# Minibinder variants against an Acinetobacter tetratricopeptide repeat protein

Target, a tetratricopeptide repeat protein from Acinetobacter: MQKLSMDKNYINYMKFFVIGDLDQAEFFLKKSLENIYDDDDTISMLLQRLGSLVYLKGDEKQAFELYDSSITLTKKSLISLLLYAKFLCYESKKYHSAIDICDSIIEITLSDNYPKTEMEIRKDYYLNEAKKIKKECEQAFKNDSQPNPDASPEK

Starting binder: EEAEEKLLRAIVELESSTSKEEIKKQVKRVESALIEFLESNPDSEKIELFKKLVKQVLDEFSPYLQ

Predicted structure:
């Protein structure tokens, strides 16, 4: 199994993605995904990268399927859920769906099945981030529903 | 181009990290590689694109540095 940093397909994906050539970026990312990886976290990250990329190309349905597959693969890890919530809130602007994911994060962090990670990420980090994203989504939803006779962004 | 690929590989090494200590090391390597990239005098469009990429990646890994 080749390290991801030595995968020329993944490096080419990044090169093309940075300059905005999404067709070439997708081609190389899909080639990278054809490699056999024995690490679910690597596969999950690749799926999320592809999800964001196909979303930018207009394939919203495939984007959500890819993010969902990533979360299923990691058995709803808190980090995979948080990244999905960020995608839903900031990229796809699916505020109701983002709030639902944030509520799932909050429920998990308040339960006894919170993992004691070797990477020392504490439950209060995930709880606070989920609450922050949820509040931002609720504010954005109110702004979208509000009549706008005099709207200017305050400062 | 050589500084560009070095930066991209450093980012991938960070993304492949499996421990907090490895993440701390790889963040420093990404920061150093960004500096080298900027010193290679890329055009202003590439500067903004790669700065944005690095910021996004480092923000993703900031929780592991606490």
């Amino acid at each position: 199994m080749q390290k991801l940093s030595m995968d020329k397909n993944y490096i080419n994906y990044m090169k093309f993605f940075v300059i905005g050539d999404l067709d070439q970026a997708e081609f190389f990312l899909k080639k990278s995904l054809e490699n056999i990886y024995d690490d679910d976290d690597t596969i999950s990250m690749l799926l999320q990268r592809l999800g964001s990329l196909v979303y930018l190309k207009g394939d919203e349905k495939q984007a959500f399927e890819l993010y969902d597959s990533s979360i299923t693969l990691t058995k709803k890890s808190l980090i995979s859920l948080l990244l999905y919530a960020k995608f839903l809130c900031y990229e796809s602007k699916k505020y109701h769906s983002a709030i639902d994911i944030c509520d799932s994060i909050i429920e998990i962090t308040l339960s006894d099945n919170y993992p004691k990670t070797e990477m020392e990420i504490r439950k209060d980090y995930y709880l606070n981030e989920a609450k922050k994203i949820k509040k931002e989504c609720e504010q954005a939803f109110k702004n979208d529903s509000q009549p706008n006779p005099d709207a200017s962004p305050e400062k | 181009e050589e500084a560009e690929e070095k930066l991209l590989r450093a980012i991938v090494e960070l993304e492949s990290s499996t421990s907090k200590e490895e993440i701390k090391k790889q963040v420093k390597r990404v920061e150093s590689a960004l500096i080298e990239f900027l010193e290679s005098n890329p055009d202003s469009e590439k500067i903004e694109l790669f700065k944005k990429l690095v910021k996004q990646v480092l923000d993703e890994f900031s929780p592991y540095l606490q």

None of these binders has been made or tested; all structures and binding effects are computed predictions.

## p.Glu5Asp + p.Ser19Asp

Binder Glu5, in helix 1, packs against target Lys15 and forms a salt bridge with it, while loop residue Ser19 grazes target Met119. Due to these substitutions, the predicted interaction is undermined relative to the incumbent (the best design so far, here the starting binder), which stays. The shorter Asp5 keeps the bridge but loses the packing, and Asp19 has no lasting contact. Either could be responsible.

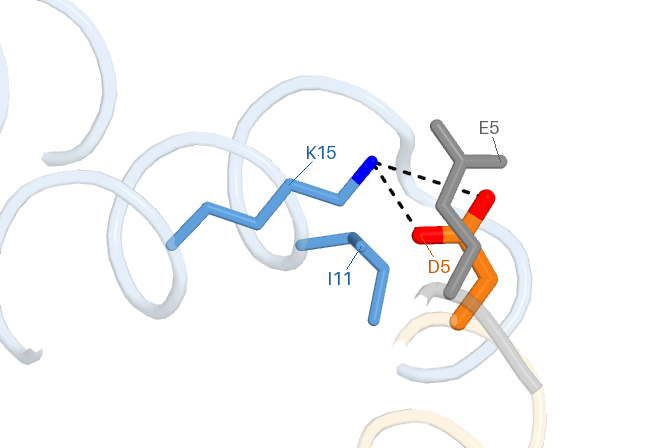
p.Glu5Asp near target Ile11 and Lys15, with the old side chain gray, the new one orange and target residues blue. In every panel, a dashed line is a polar contact in that particular model; only those that persist from model to model count as bonds in the text.

## p.Pro63Glu

Binder Pro63, in helix 3, rests against target Ile121 and Tyr125. Swap in glutamate and the modelled binding is much like the incumbent's, so proline stays. Glu63 lies near the like-charged target Glu129, while binder Lys46 gains packing on target Ile19. These effects may offset each other.

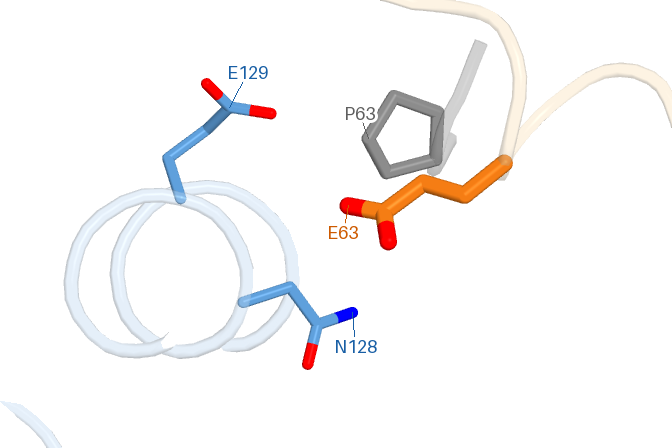
p.Pro63Glu with target Asn128 and Glu129, the old binder overlaid on the new pose.

## p.Arg9His

Binder Arg9, in helix 1, hydrogen-bonds to the backbone of target Ser5 and packs against target Ile11. Histidine here is expected to lower affinity sharply and is dropped. The variant has no reliably predicted pose, so any explanation is tentative, but a short, rigid ring may lack the reach this arrangement uses.

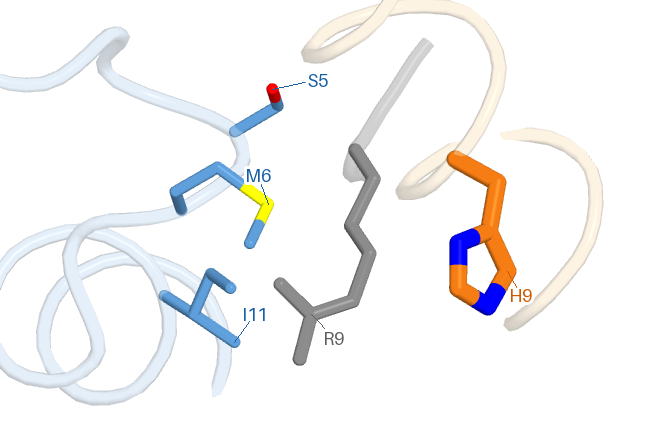
p.Arg9His with target Ser5, Met6 and Ile11.

## p.Glu15Asp

Binder Glu15, in helix 1, packs against target Met45 and pairs with target Arg49. The substitution is a predicted gain for binding, and this variant becomes the incumbent.

Asp15 keeps the salt bridge, and both packs against and hydrogen-bonds to target Tyr10. The pose shifts: binder Leu49 and Lys52 meet target Phe17, and Lys52 also reaches target Leu56. Binder Glu5 loses target Lys15, and binder Val12 loses target Leu4. The shorter acid probably lets helix 3 settle more fully onto this hydrophobic surface.

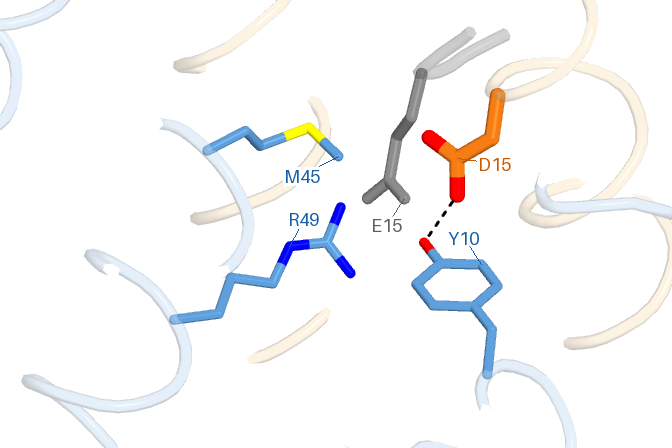
p.Glu15Asp with target Tyr10, Met45 and Arg49.

## p.Asp59Glu

Binder Asp59, in helix 3, lies against target Lys86 in a salt bridge. Compared with the incumbent, glutamate produces looser predicted binding and is not kept. Glu59 finds no steady partner. Binder Gln56 also loses its hydrogen bond to target Ser52, and binder Gln66 leaves target Tyr125. With charge unchanged, the extra methylene seems to misplace the carboxylate.

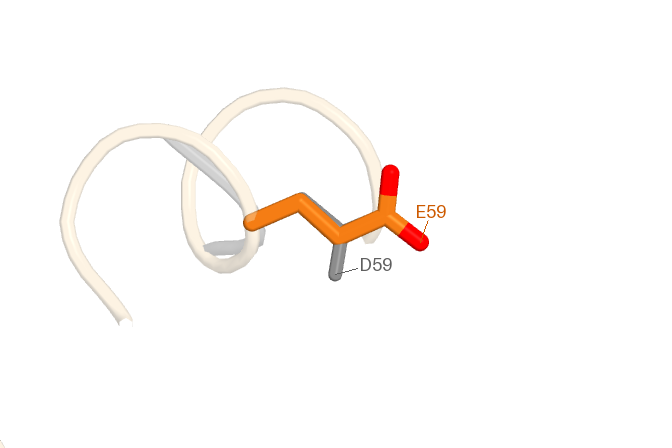
p.Asp59Glu, with the old binder overlaid on the new pose.

## p.Ser62Asp

Binder Ser62, in helix 3, hydrogen-bonds to target Tyr125. With aspartate, the modelled interaction is undermined, and the incumbent stands. The binder adopts a different pose, in which Asp62 has no consistent contact. A larger, charged group probably cannot stand in for the small hydroxyl.

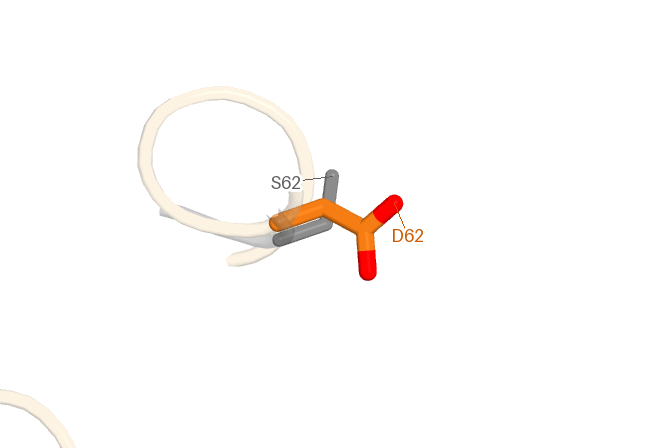
p.Ser62Asp, with the old binder overlaid on the new pose.

## p.Leu53Gln

Binder Leu53, in helix 3, nestles against target Met14 and Phe17. Swap in glutamine and the result is a much weaker predicted binder, which is discarded.

Gln53 only brushes target Met14 and Val18, and the pose shifts. Binder Asp15 loses target Tyr10 and binder Leu49 loses target Phe17, although binder Glu5 regains target Lys15 and binder Leu8 meets target Ile11. A polar amide is likely a poor match for this hydrophobic patch.

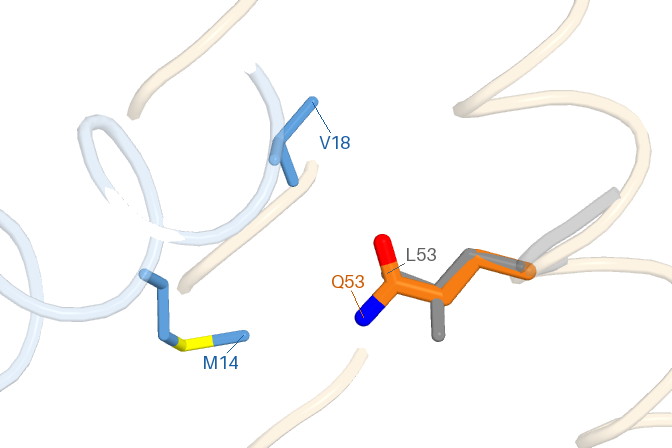
p.Leu53Gln with target Met14 and Val18, the old binder overlaid on the new pose.

## p.Glu13Asp + p.Lys46His

In the incumbent, Glu13 of helix 1 has no steady target contact, and Lys46 of helix 3 skims target Val18 and Ile19. The pair is expected to raise affinity, and both substitutions are carried forward.

Asp13 remains unengaged, while His46 packs against target Ile19. Binder Leu53 adds target Val18, though binder Lys55 comes near the like-charged target Lys86. The ring may offer a better packing face than flexible lysine, but neither substitution is tested alone.

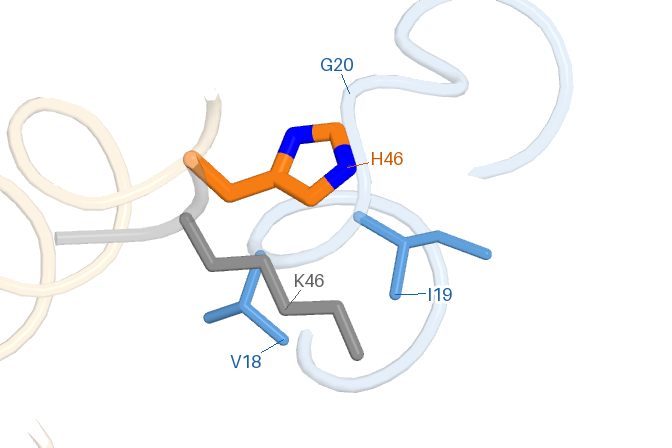
p.Lys46His with target Val18, Ile19 and Gly20.

## p.Leu8Ile

Binder Leu8, in helix 1, leans on target Lys15. Isoleucine is a computed gain for binding and joins the incumbent. Ile8 touches target Met14 as well as Lys15. Branching closer to the backbone plausibly places its hydrophobic bulk better against this target helix.

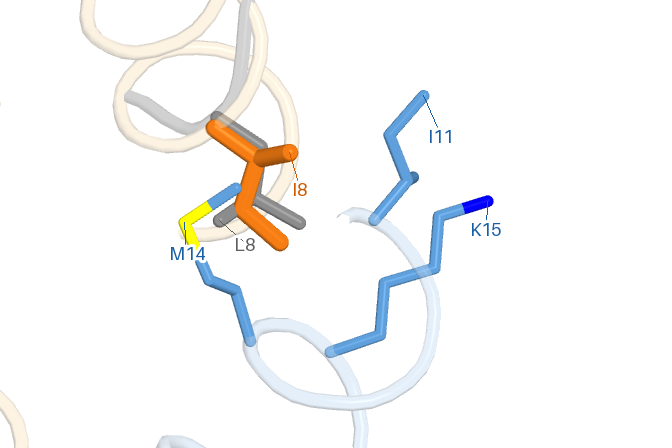
p.Leu8Ile with target Ile11, Met14 and Lys15.

## p.Pro42Arg

Binder Pro42 sits in the loop before helix 3, without a regular target partner. Against the incumbent, arginine produces looser predicted binding, so proline stays. Arg42 is equally unengaged. Binder Lys52 gains a hydrogen bond to target Ser52, and binder Lys55 moves away from target Lys86. These contacts do not explain the loss; proline may help by stiffening the loop.

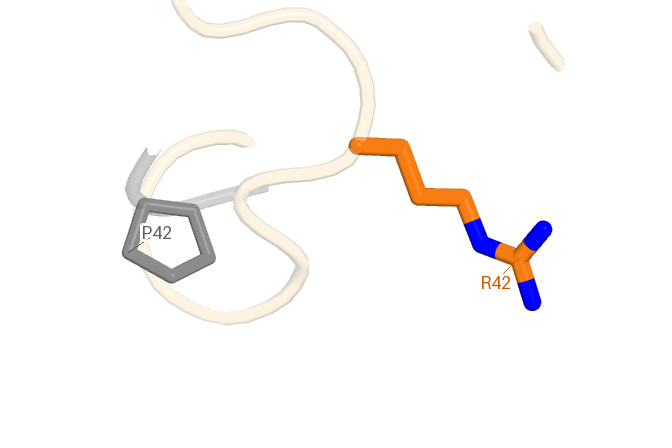
p.Pro42Arg, with the old binder overlaid on the new pose.

## p.Arg9Gln + p.Ile11Leu

In helix 1 of the incumbent, Arg9 no longer holds a steady contact, while Ile11 packs against target Met14. Due to the pair, the predicted interaction is weakened, and neither is kept.

Gln9 stays unengaged and Leu11 still meets Met14. Binder Asp15 re-forms a salt bridge with target Arg49 that had lapsed, and binder Ser16 and His46 hydrogen-bond to the target backbone at Ser5 and Val18, respectively. The contacts leave the decline unexplained.

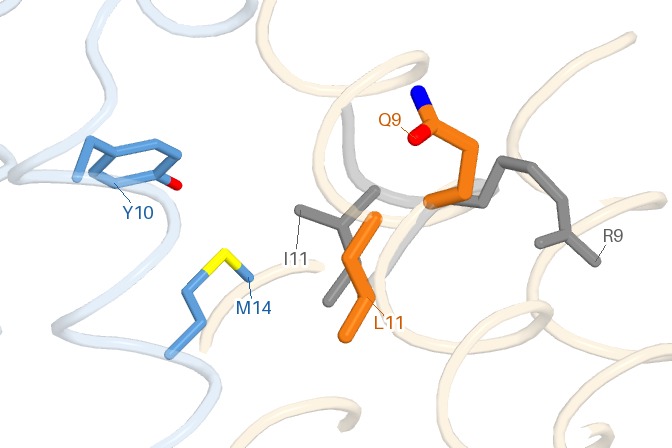
p.Arg9Gln + p.Ile11Leu with target Tyr10 and Met14.

## p.Arg9Gln + p.Phe50Met

Binder Arg9 is again without a partner, and Phe50, in helix 3, covers target Val18. Swap in both and the variant is predicted to bind about like the incumbent, which is retained.

Gln9 finds no partner either. Met50 preserves the Val18 contact, joined by binder Leu49, so another hydrophobic side chain seems to serve. Binder Gln56 trades target Ser52 for target Arg49. The tolerance of Gln9 here casts suspicion on Leu11 in the previous variant, without isolating it.

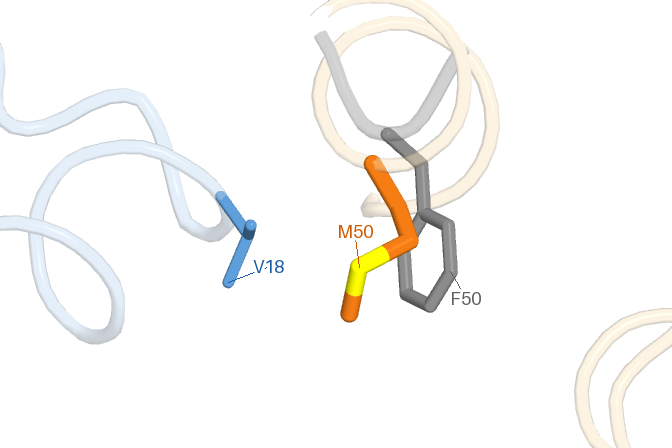
p.Phe50Met with target Val18.

## p.Glu39Arg

Binder Glu39, in helix 2, makes no lasting contact with the target. Arginine is expected to leave affinity essentially intact, and the incumbent is unchanged. Arg39 has no partner either, which probably explains why reversing the charge matters so little.

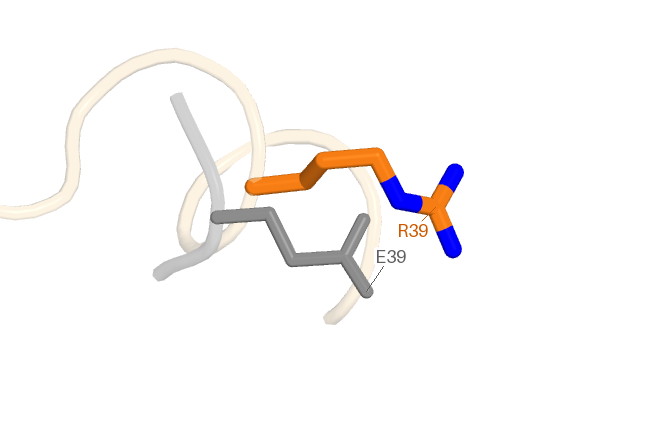
Close-up of p.Glu39Arg in the binder.

## p.Pro63Phe

Binder Pro63 now tucks against target Ile79, Tyr125 and Tyr126. Phenylalanine is a large predicted loss for binding and is set aside. Phe63 keeps Tyr125 and touches target Arg122, but gives up Ile79 and Tyr126. The bulky ring probably cannot fit the niche proline occupies. Glutamate was tolerated in the earlier pose, so this preference may depend on how the binder sits.

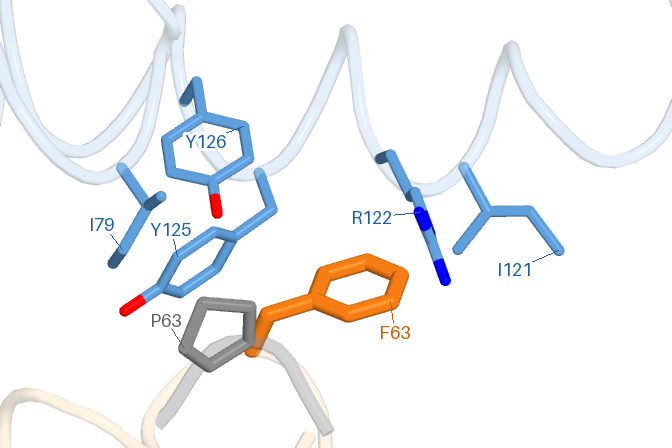
p.Pro63Phe with target Ile79, Ile121, Arg122, Tyr125 and Tyr126.

## p.Leu49Gly + p.Gln66Arg

Binder Leu49, in helix 3, packs against target Phe17, and the terminal Gln66 against target Tyr125. Compared with the incumbent, the pair produces far looser modelled binding and is rejected.

Gly49 scarcely reaches target Phe17 and Val18, and Arg66 has no stable contact. Binder Lys52 loses its salt bridge to target Glu91, and binder Val12 leaves target Ile11. New contacts with target Arg49 and Leu83 apparently cannot compensate. Glycine removes hydrophobic surface and tends to destabilize helices, but Arg66 may share responsibility.

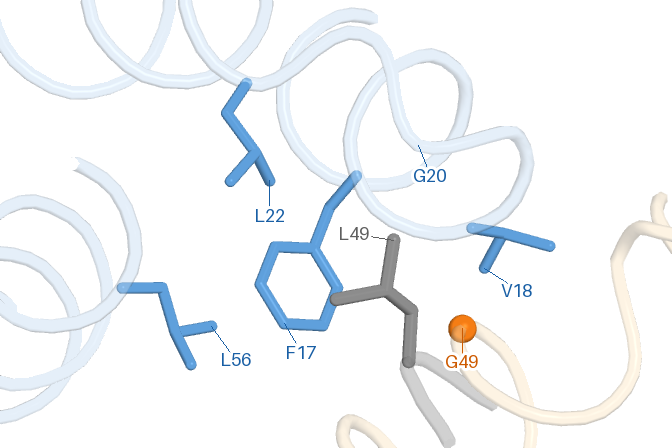
p.Leu49Gly with target Phe17, Val18, Gly20, Leu22 and Leu56.

## p.Ser17Glu

Binder Ser17, in the loop after helix 1, has no steady target partner. With glutamate, the predicted interaction is severely undermined, and serine stays. Glu17 also lacks a partner. Binder Val12 loses target Ile11, while binder Gln56 meets target Arg49. These small changes hardly explain so large a drop; serine may help shape the turn.

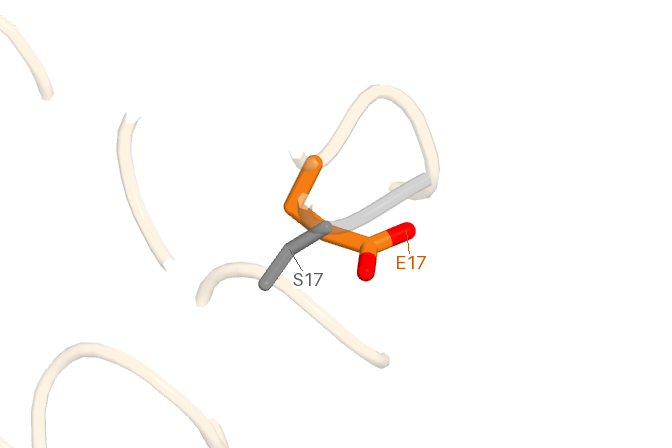
Close-up of p.Ser17Glu in the binder.

## Resulting design

The best design overall carries p.Leu8Ile + p.Glu13Asp + p.Glu15Asp + p.Lys46His. It has a confidently modelled interface and is predicted to bind far better than the starting binder.

Its sequence: EEAEEKLIRAIVDLDSSTSKEEIKKQVKRVESALIEFLESNPDSEHIELFKKLVKQVLDEFSPYLQ

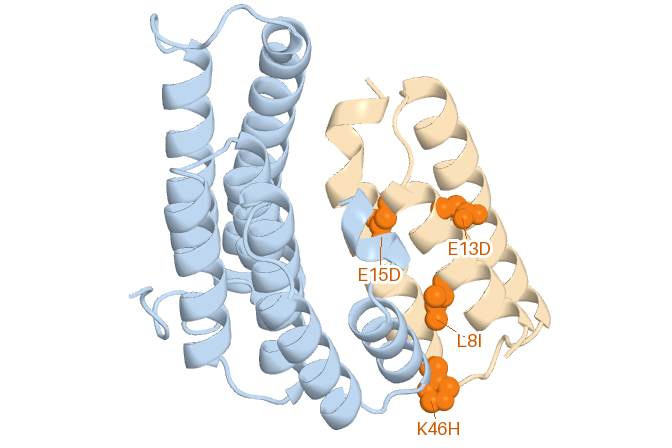
The final complex, with the target pale blue, the binder pale orange and side chains that differ from the start as orange spheres.

## What the target wants

The predictions favor hydrophobic coverage of target Met14, Phe17 and Val18, supplied by binder Ile8, Ile11, Leu49, Leu53 and a phenylalanine or perhaps methionine at position 50. Binder His46 extends this face to target Ile19.

Around that patch, they favor short polar side chains: binder Asp15 at target Tyr10, binder Asp59 at target Lys86, and binder Ser62 at target Tyr125. Compact binder Pro63 suits the niche between target Ile79, Tyr125 and Tyr126. Binder Lys52 and Glu60 add salt bridges to target Glu91 and Arg49, though neither is varied.

In the binder, the predictions argue against a polar amide at 53, a bulky ring at 63, longer acids at 15 and 59, aspartate at 62 and, in the starting pose, histidine at 9. Glycine at 49 is also suspect. Loop residues Ser17 and Pro42 appear worth keeping even though they make no steady contact with the target.